# Redesigning a minibinder for Protocadherin-16

The target is a cadherin domain of human Protocadherin-16.

Target sequence: TRASYRVTVPEDTPVGAELLHVEASDADPGPHGLVRFTVSSGDPSGLFELDESSGTLRLAHALDCETQARHQLVVQAADPAGAHFALAPVTIEVQDVNDHGPAF

Starting binder: GIQKLEIYPVPETKDGDFYKGTFEYKDGKVSLSVDDEELDPKEIEDGTYEWTVKLEDDEEELTFKITARVKDNKLEVTIEDPDGNKNTFTARLQ

Computed backbone of the complex, before any changes:
């Protein structure tokens, strides 16, 4: 049994916000990230965008805790120079955010 | 190869586990190890190999299909996720 990487994100996080950053160390580091990053599983609706070269994961669409409070992603890192790859399960937990203002 | 994978939430990162895959080409055959355990391939045709890799992620078992093909002293790798999405990369055989 393997533990997932876990990140908690407030439900009201604005679209475009950086949620996490993935870094990989390899034995043959070339200029500017020979490792390529993708979300290989768990985001069929495209809620998250992962920059292939920088490893920055951003929110692409609004979160809704009532619809889905937990997103189980797999991030792929591929090192084509050395025929290596990594698969990392990443769990994004959406934290319900209570309204502070007056409501009807 | 990939020796360390780190994920950083802003502002803090929580450590987790990852699965590390390594391909090797020897004596005209391709082998795949995941976390240093060599997996048995299915040779689909000459120079093309397929593995089924099952990952555990908390409450789920995720099945990936990995295909590797040797062409022109390069290794073409396709990783197919449980939803059928394919991610391909090419590596040099040296």
């Amino acid at each position: 049994t393997r533990a997932s990487y876990r990140v908690t994100v407030p439900e009201d996080t604005p679209v475009g916000a950086e949620l996490l950053h993935v870094e990989a160390s390899d034995a043959d580091p070339g200029p500017h990230g020979l490792v390529r990053f993708t979300v290989s599983s768990g985001d069929p609706s495209g809620l998250f965008e992962l920059d292939e070269s920088s490893g920055t994961l951003r929110l692409a669409h609004a979160l809704d805790c009532e619809t889905q409070a937990r997103h189980q992603l797999v991030v792929q890192a591929a090192d084509p120079a050395g025929a290596h790859f990594a698969l990392a399960p990443v769990t994004i937990e959406v934290q319900d955010v209570n309204d502070h203002g007056p409501a009807f | 190869g990939i020796q360390k994978l780190e994920i950083y939430p802003v502002p803090e990162t929580k450590d987790g586990d990852f699965y590390k895959g390594t391909f090797e080409y020897k004596d005209g055959k391709v082998s795949l190890s995941v976390d240093d355990e060599e997996l048995d391939p299915k040779e689909i045709e000459d120079g093309t190999y397929e593995w089924t890799v099952k990952l555990e992620d908390d409450e789920e078992e995720l099945t990936f299909k990995i295909t590797a093909r040797v062409k022109d002293n390069k290794l073409e790798v396709t990783i197919e996720d449980p939803d059928g999405n394919k991610n391909t990369f090419t590596a040099r055989l040296q």

The structures and binding effects described here may be plausible, but all are computed and none is measured.

## Around target S41, V74, P80 and S25

The first mutant, P82G, replaces a binder loop proline that grazes target S41. The replacement is computed to be neutral, and the parent sequence stays. G82 makes no lasting contact with the target, suggesting that the proline ring contributes little.

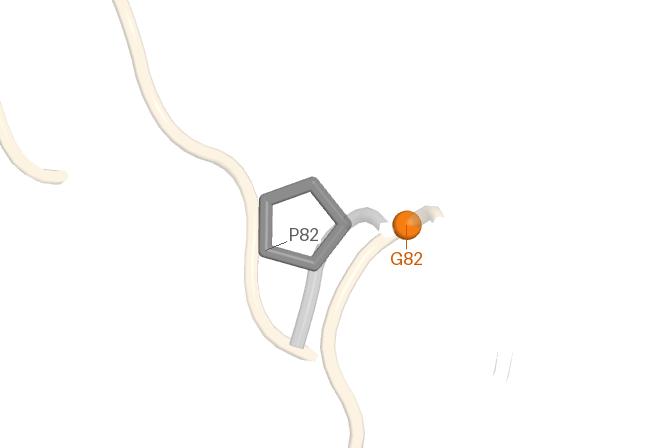
P82G, with the old binder overlaid on the new pose and no target residue near enough to draw; close-ups show old side chains in gray, new ones in orange and target residues in blue. Dashes in these pictures mark polar contacts in a single prediction; the text goes by what most predictions agree on, which may be fewer bonds.

L62Y alters a residue in the binder's sixth strand that lightly touches target V74. Predicted binding is about the same, so leucine stays. Y62 hydrogen-bonds to target Q72 and packs against V74 and P89, while binder D57 loses its hydrogen bond to target S4. The gains and the loss may offset each other.

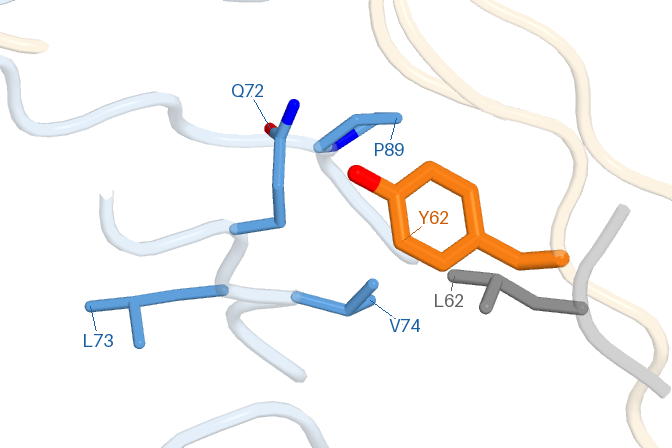
L62Y with target Q72, L73, V74 and P89.

P82H returns to the proline beside target S41. It is expected neither to help nor to hurt, and is dropped. Like glycine, histidine finds no steady partner, so this position appears tolerant.

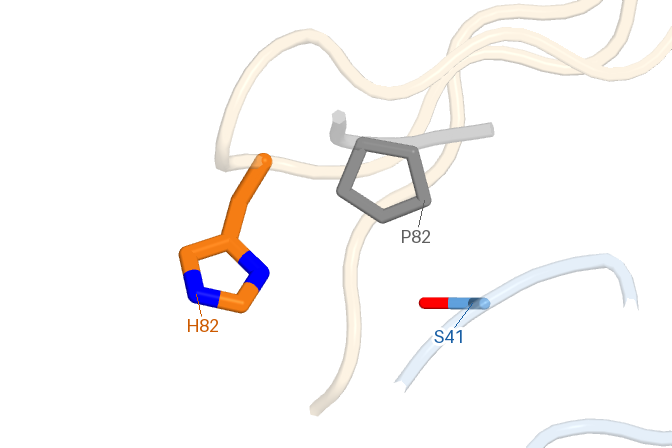
P82H with target S41.

In the binder's eighth strand, T90V replaces a threonine that brushes target P80. The computed effect is neutral, and the parent sequence is kept. The similarly shaped valine makes equally faint contact, so the hydroxyl probably matters little.

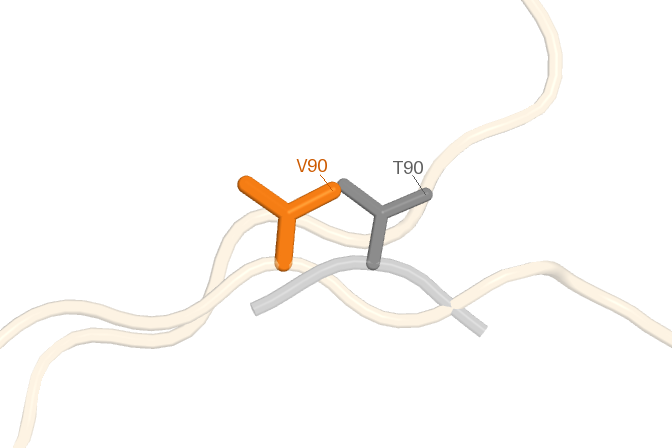
T90V, with no target residue near enough to draw.

Q3S shortens a residue in the binder's first strand whose backbone pairs with target S25. Binding is predicted to be essentially unchanged, and glutamine remains. S3 keeps the pairing, which likely needs no particular side chain.

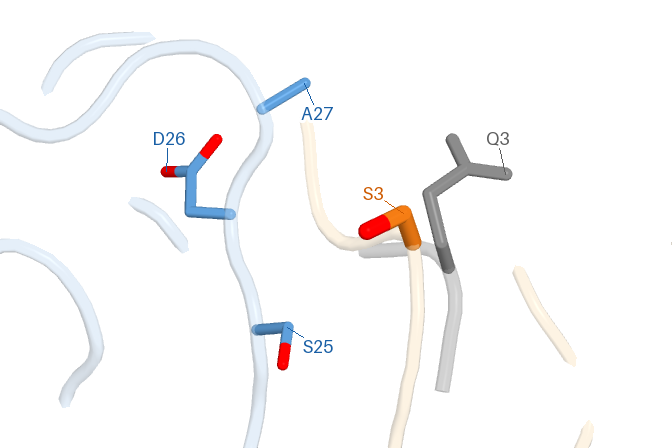
Q3S with target S25, D26 and A27.

## The binder's second strand and the loop facing target Q72

Binder Y19, in the second strand, packs against target R2 and P89 and forms a backbone hydrogen bond with L87. The mutant Y19E is predicted to weaken binding greatly and is discarded. It yields no reliable bound arrangement, so its contacts cannot be read. A plausible cause is the cost of placing a charge beside nonpolar target L87 and P89, even with R2 nearby.

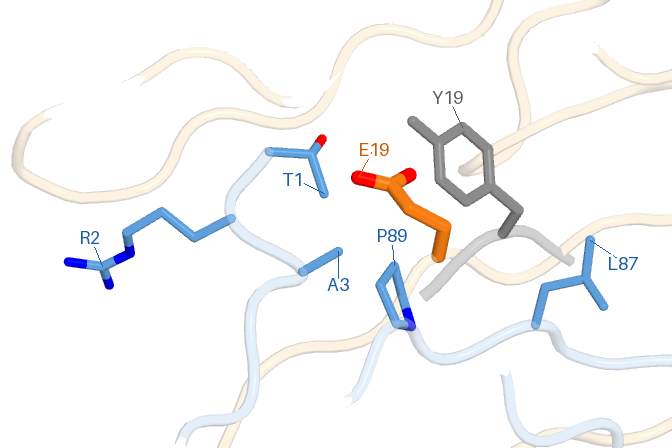
Y19E with target T1, R2, A3, L87 and P89.

K4R/Y19Q/D83Y changes the same tyrosine along with binder K4, which pairs by its backbone with target S25, and loop residue D83, which grazes target G42. The combination is computed to be unfavorable and is not kept. R4 forms a salt bridge with target E23 and Y83 packs against target Q72, but Q19 only skims target F85, A86 and L87. The binder shifts, losing hydrogen bonds to target A3 and Y5. A polar residue at 19 may again be the problem, though this mutant cannot isolate it.

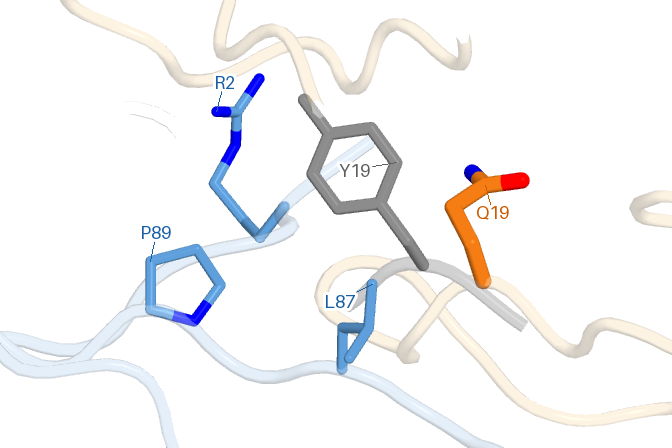
Y19Q with target R2, L87 and P89.

E60Q removes the charge from a binder loop residue in slight contact with target Q72. No real change in binding is predicted, and glutamate stays. Q60 packs against Q72 and binder E59 gains a salt bridge with target R6, while binder D57 loses its hydrogen bond to target S4. The charge at 60 seems dispensable.

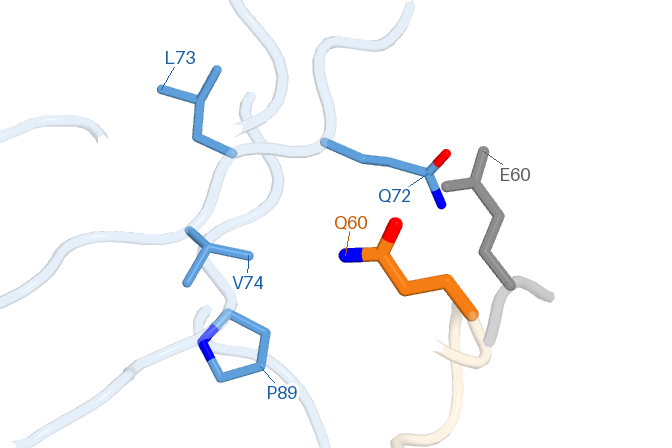
E60Q with target Q72, L73, V74 and P89.

Y19L puts leucine in place of the tyrosine that lies against target R2 and P89. This replacement is predicted to strengthen binding, and the mutant becomes the parent sequence. L19 retains the packing on R2 and the backbone bond to target L87, while binder Y8 gains a hydrogen bond to target E23. Taken with the glutamate and glutamine mutants, this suggests that the site prefers a compact nonpolar side chain and needs no aromatic ring.

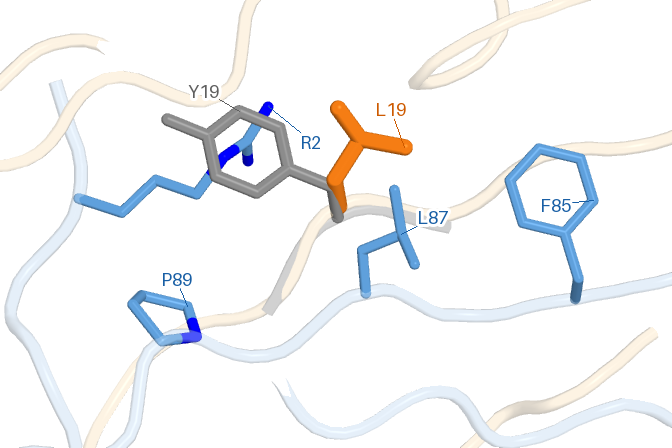
Y19L with target R2, F85, L87 and P89.

F23L/E56N/E59D alters three binder residues. F23 packs against target A83 and F85, E56 pairs by its backbone with target R2, and E59 forms a salt bridge with target R70. Together the replacements are expected to hurt, so the parent sequence stands. L23 keeps its backbone bond to A83 but no longer packs against it, N56 hardly reaches R2, and D59 has no steady partner. Each side chain is smaller, so lost reach is a likely theme, but no single replacement can be blamed.

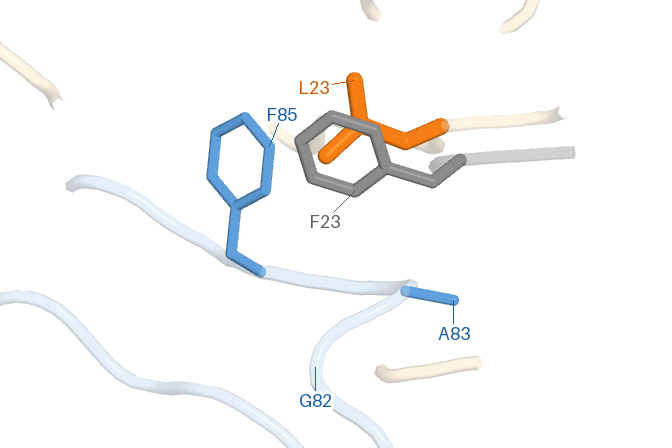
F23L with target G82, A83 and F85.

## The binder's first strand and the loop after it

E6R reverses the charge of a binder residue whose backbone pairs with target E23, an arrangement that holds two glutamates close together. It is computed to be favorable and joins Y19L in the parent sequence. Binder R6 preserves the pairing, and neighboring L5 packs against target Y5 and A88 instead of A24. No salt bridge to E23 appears, so the benefit probably comes from relieving repulsion.

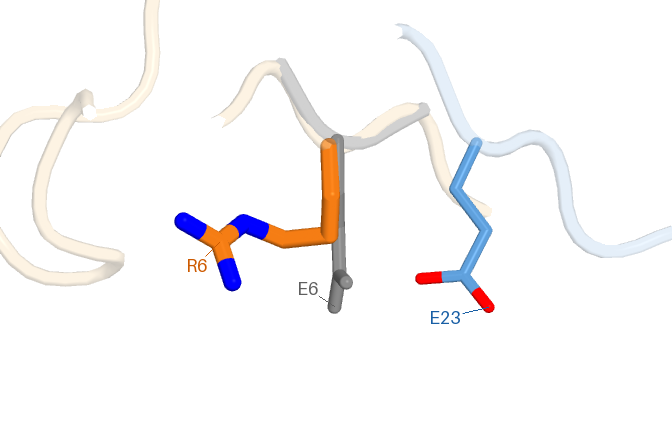
E6R with target E23.

G16P replaces a binder loop glycine whose backbone hydrogen-bonds to target Y5. The mutant is predicted to weaken binding, and glycine is retained. P16 packs against Y5, but the hydrogen bond disappears and binder V10 and D15 lose contact with that tyrosine. Proline lacks an amide hydrogen and restricts the backbone, either of which could disturb this loop.

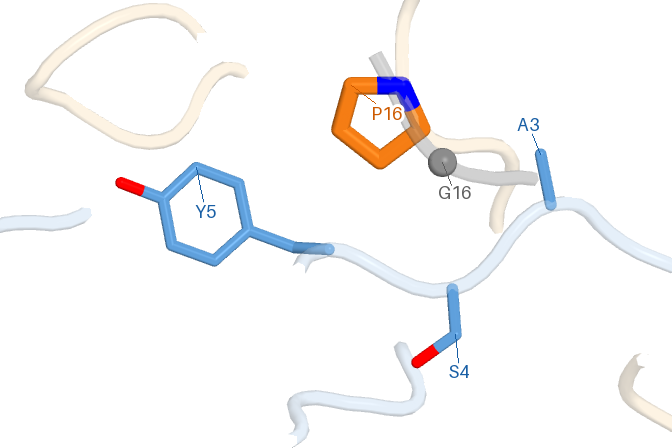
G16P with target A3, S4 and Y5.

## The target's sheet face and its arginines

F64Y/I79M/R92V spans the binder's last three strands. F64 packs against target S41, V74 and L87, I79 rests on target F85, and R92 pairs by its backbone with target P80. The set is expected to help, and all three replacements enter the parent sequence. Y64 hydrogen-bonds to target S40 while still covering V74 and L87. M79 extends its packing to target Q76 and L87, and V92 keeps the backbone bond. The added hydroxyl and the longer, flexible methionine plausibly suit this partly polar face, but their separate effects are unknown.

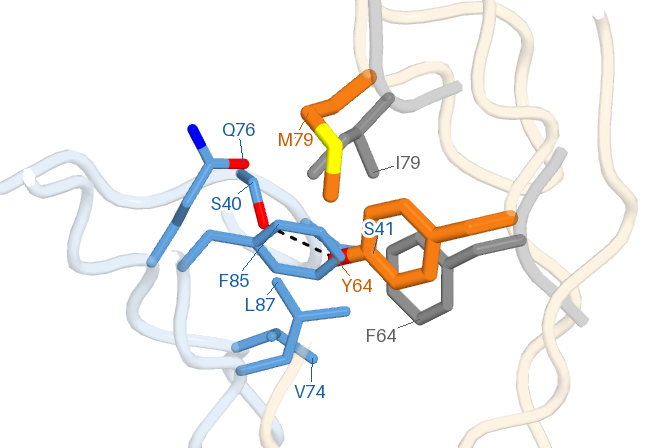
F64Y and I79M with target S40, S41, V74, Q76, F85 and L87.

Binder loop residue E59 now forms salt bridges with target R6 and R70 and a hydrogen bond with Q72. The mutant E59T is computed to be strongly unfavorable and is rejected. T59 keeps the bond to Q72 but loses the salt bridges. Since the shorter aspartate also failed to engage these arginines, the position appears to need both negative charge and reach.

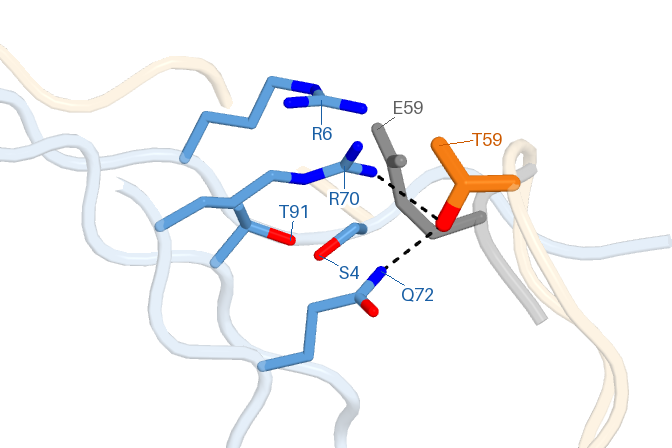
E59T with target S4, R6, R70, Q72 and T91.

## Beside target Y5 and F85

T13V/F18Q/F89W changes binder T13, a loop residue without a steady partner, F18, which packs against target A86 and A88, and F89, which packs against target A78 and F85. Binding is predicted to weaken, and none of these replacements is carried forward. V13 reaches target Y5 and V7, and W89 adds contact with target P80 and A83. Q18 hydrogen-bonds to target R2 and Y5 but gives up A86, while binder G1 loses its backbone bond to target A27. Lost nonpolar cover or crowding by tryptophan could outweigh the gains, but the causes cannot be separated.

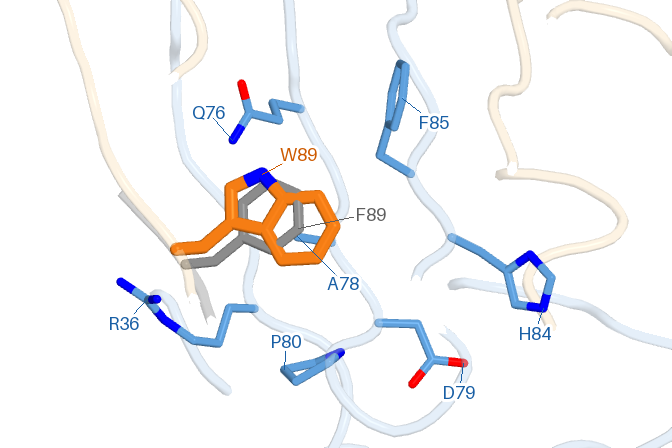
F89W with target R36, Q76, A78, D79, P80, H84 and F85.

K20S replaces a lysine in the binder's second strand that only grazes target F85. It is expected to hurt substantially, so lysine stays. S20 faintly touches target F85 and A86, and binder L5 moves from target Y5 and A88 to A24. These contacts do not explain so large an effect.

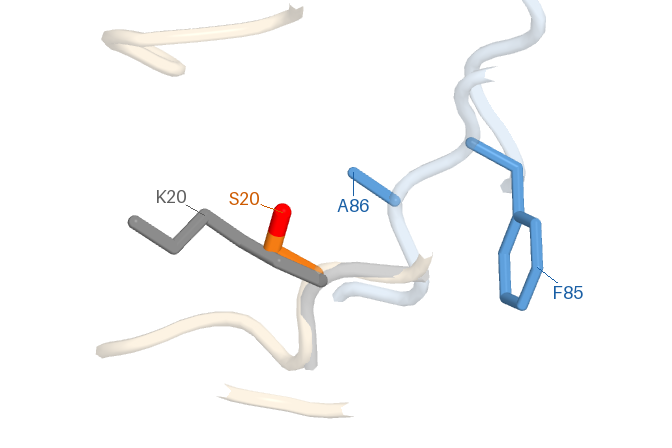
K20S with target F85 and A86.

## What the target wants from a binder

The best design carries E6R/Y19L/F64Y/I79M/R92V. It is predicted to bind much more strongly than the starting binder, with a confidently modelled interface.

Final binder: GIQKLRIYPVPETKDGDFLKGTFEYKDGKVSLSVDDEELDPKEIEDGTYEWTVKLEDDEEELTYKITARVKDNKLEVTMEDPDGNKNTFTAVLQ

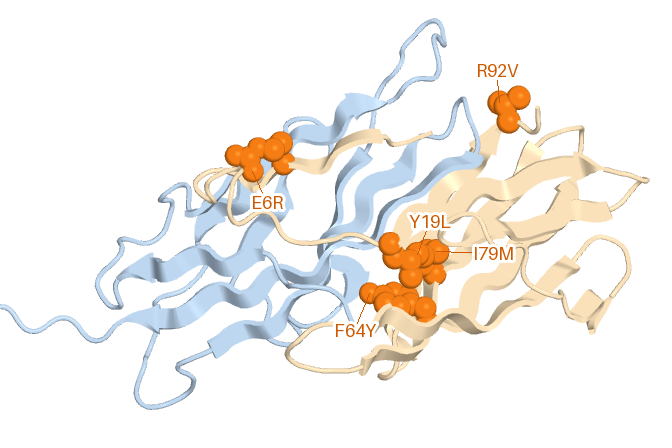
The final complex, with the target in pale blue, the binder in pale orange and side chains that differ from the start as orange spheres.

The predictions favor a binder that pairs its backbone with two target strands: binder residues 3–8 along target H21–S25, and binder residues 19–23 along target A83–L87. Between the chains, they favor nonpolar packing, with binder L5 and I7 against target Y5 and V22, and binder F23, M79 and F89 around target F85.

The best-supported side-chain preferences are a compact hydrophobe at binder position 19, arginine over glutamate at 6 opposite target E23, and a long acidic residue at 59 facing target R6 and R70. Y64 and M79 are favored as part of a set with V92. Binder positions 3, 60, 62, 82 and 90 tolerate the replacements tried.

The predictions argue against glutamate, and possibly glutamine, at binder position 19, proline at 16, serine at 20 and shorter side chains at 59. They also give no reason to chase extra contacts at the expense of the existing backbone hydrogen bonds.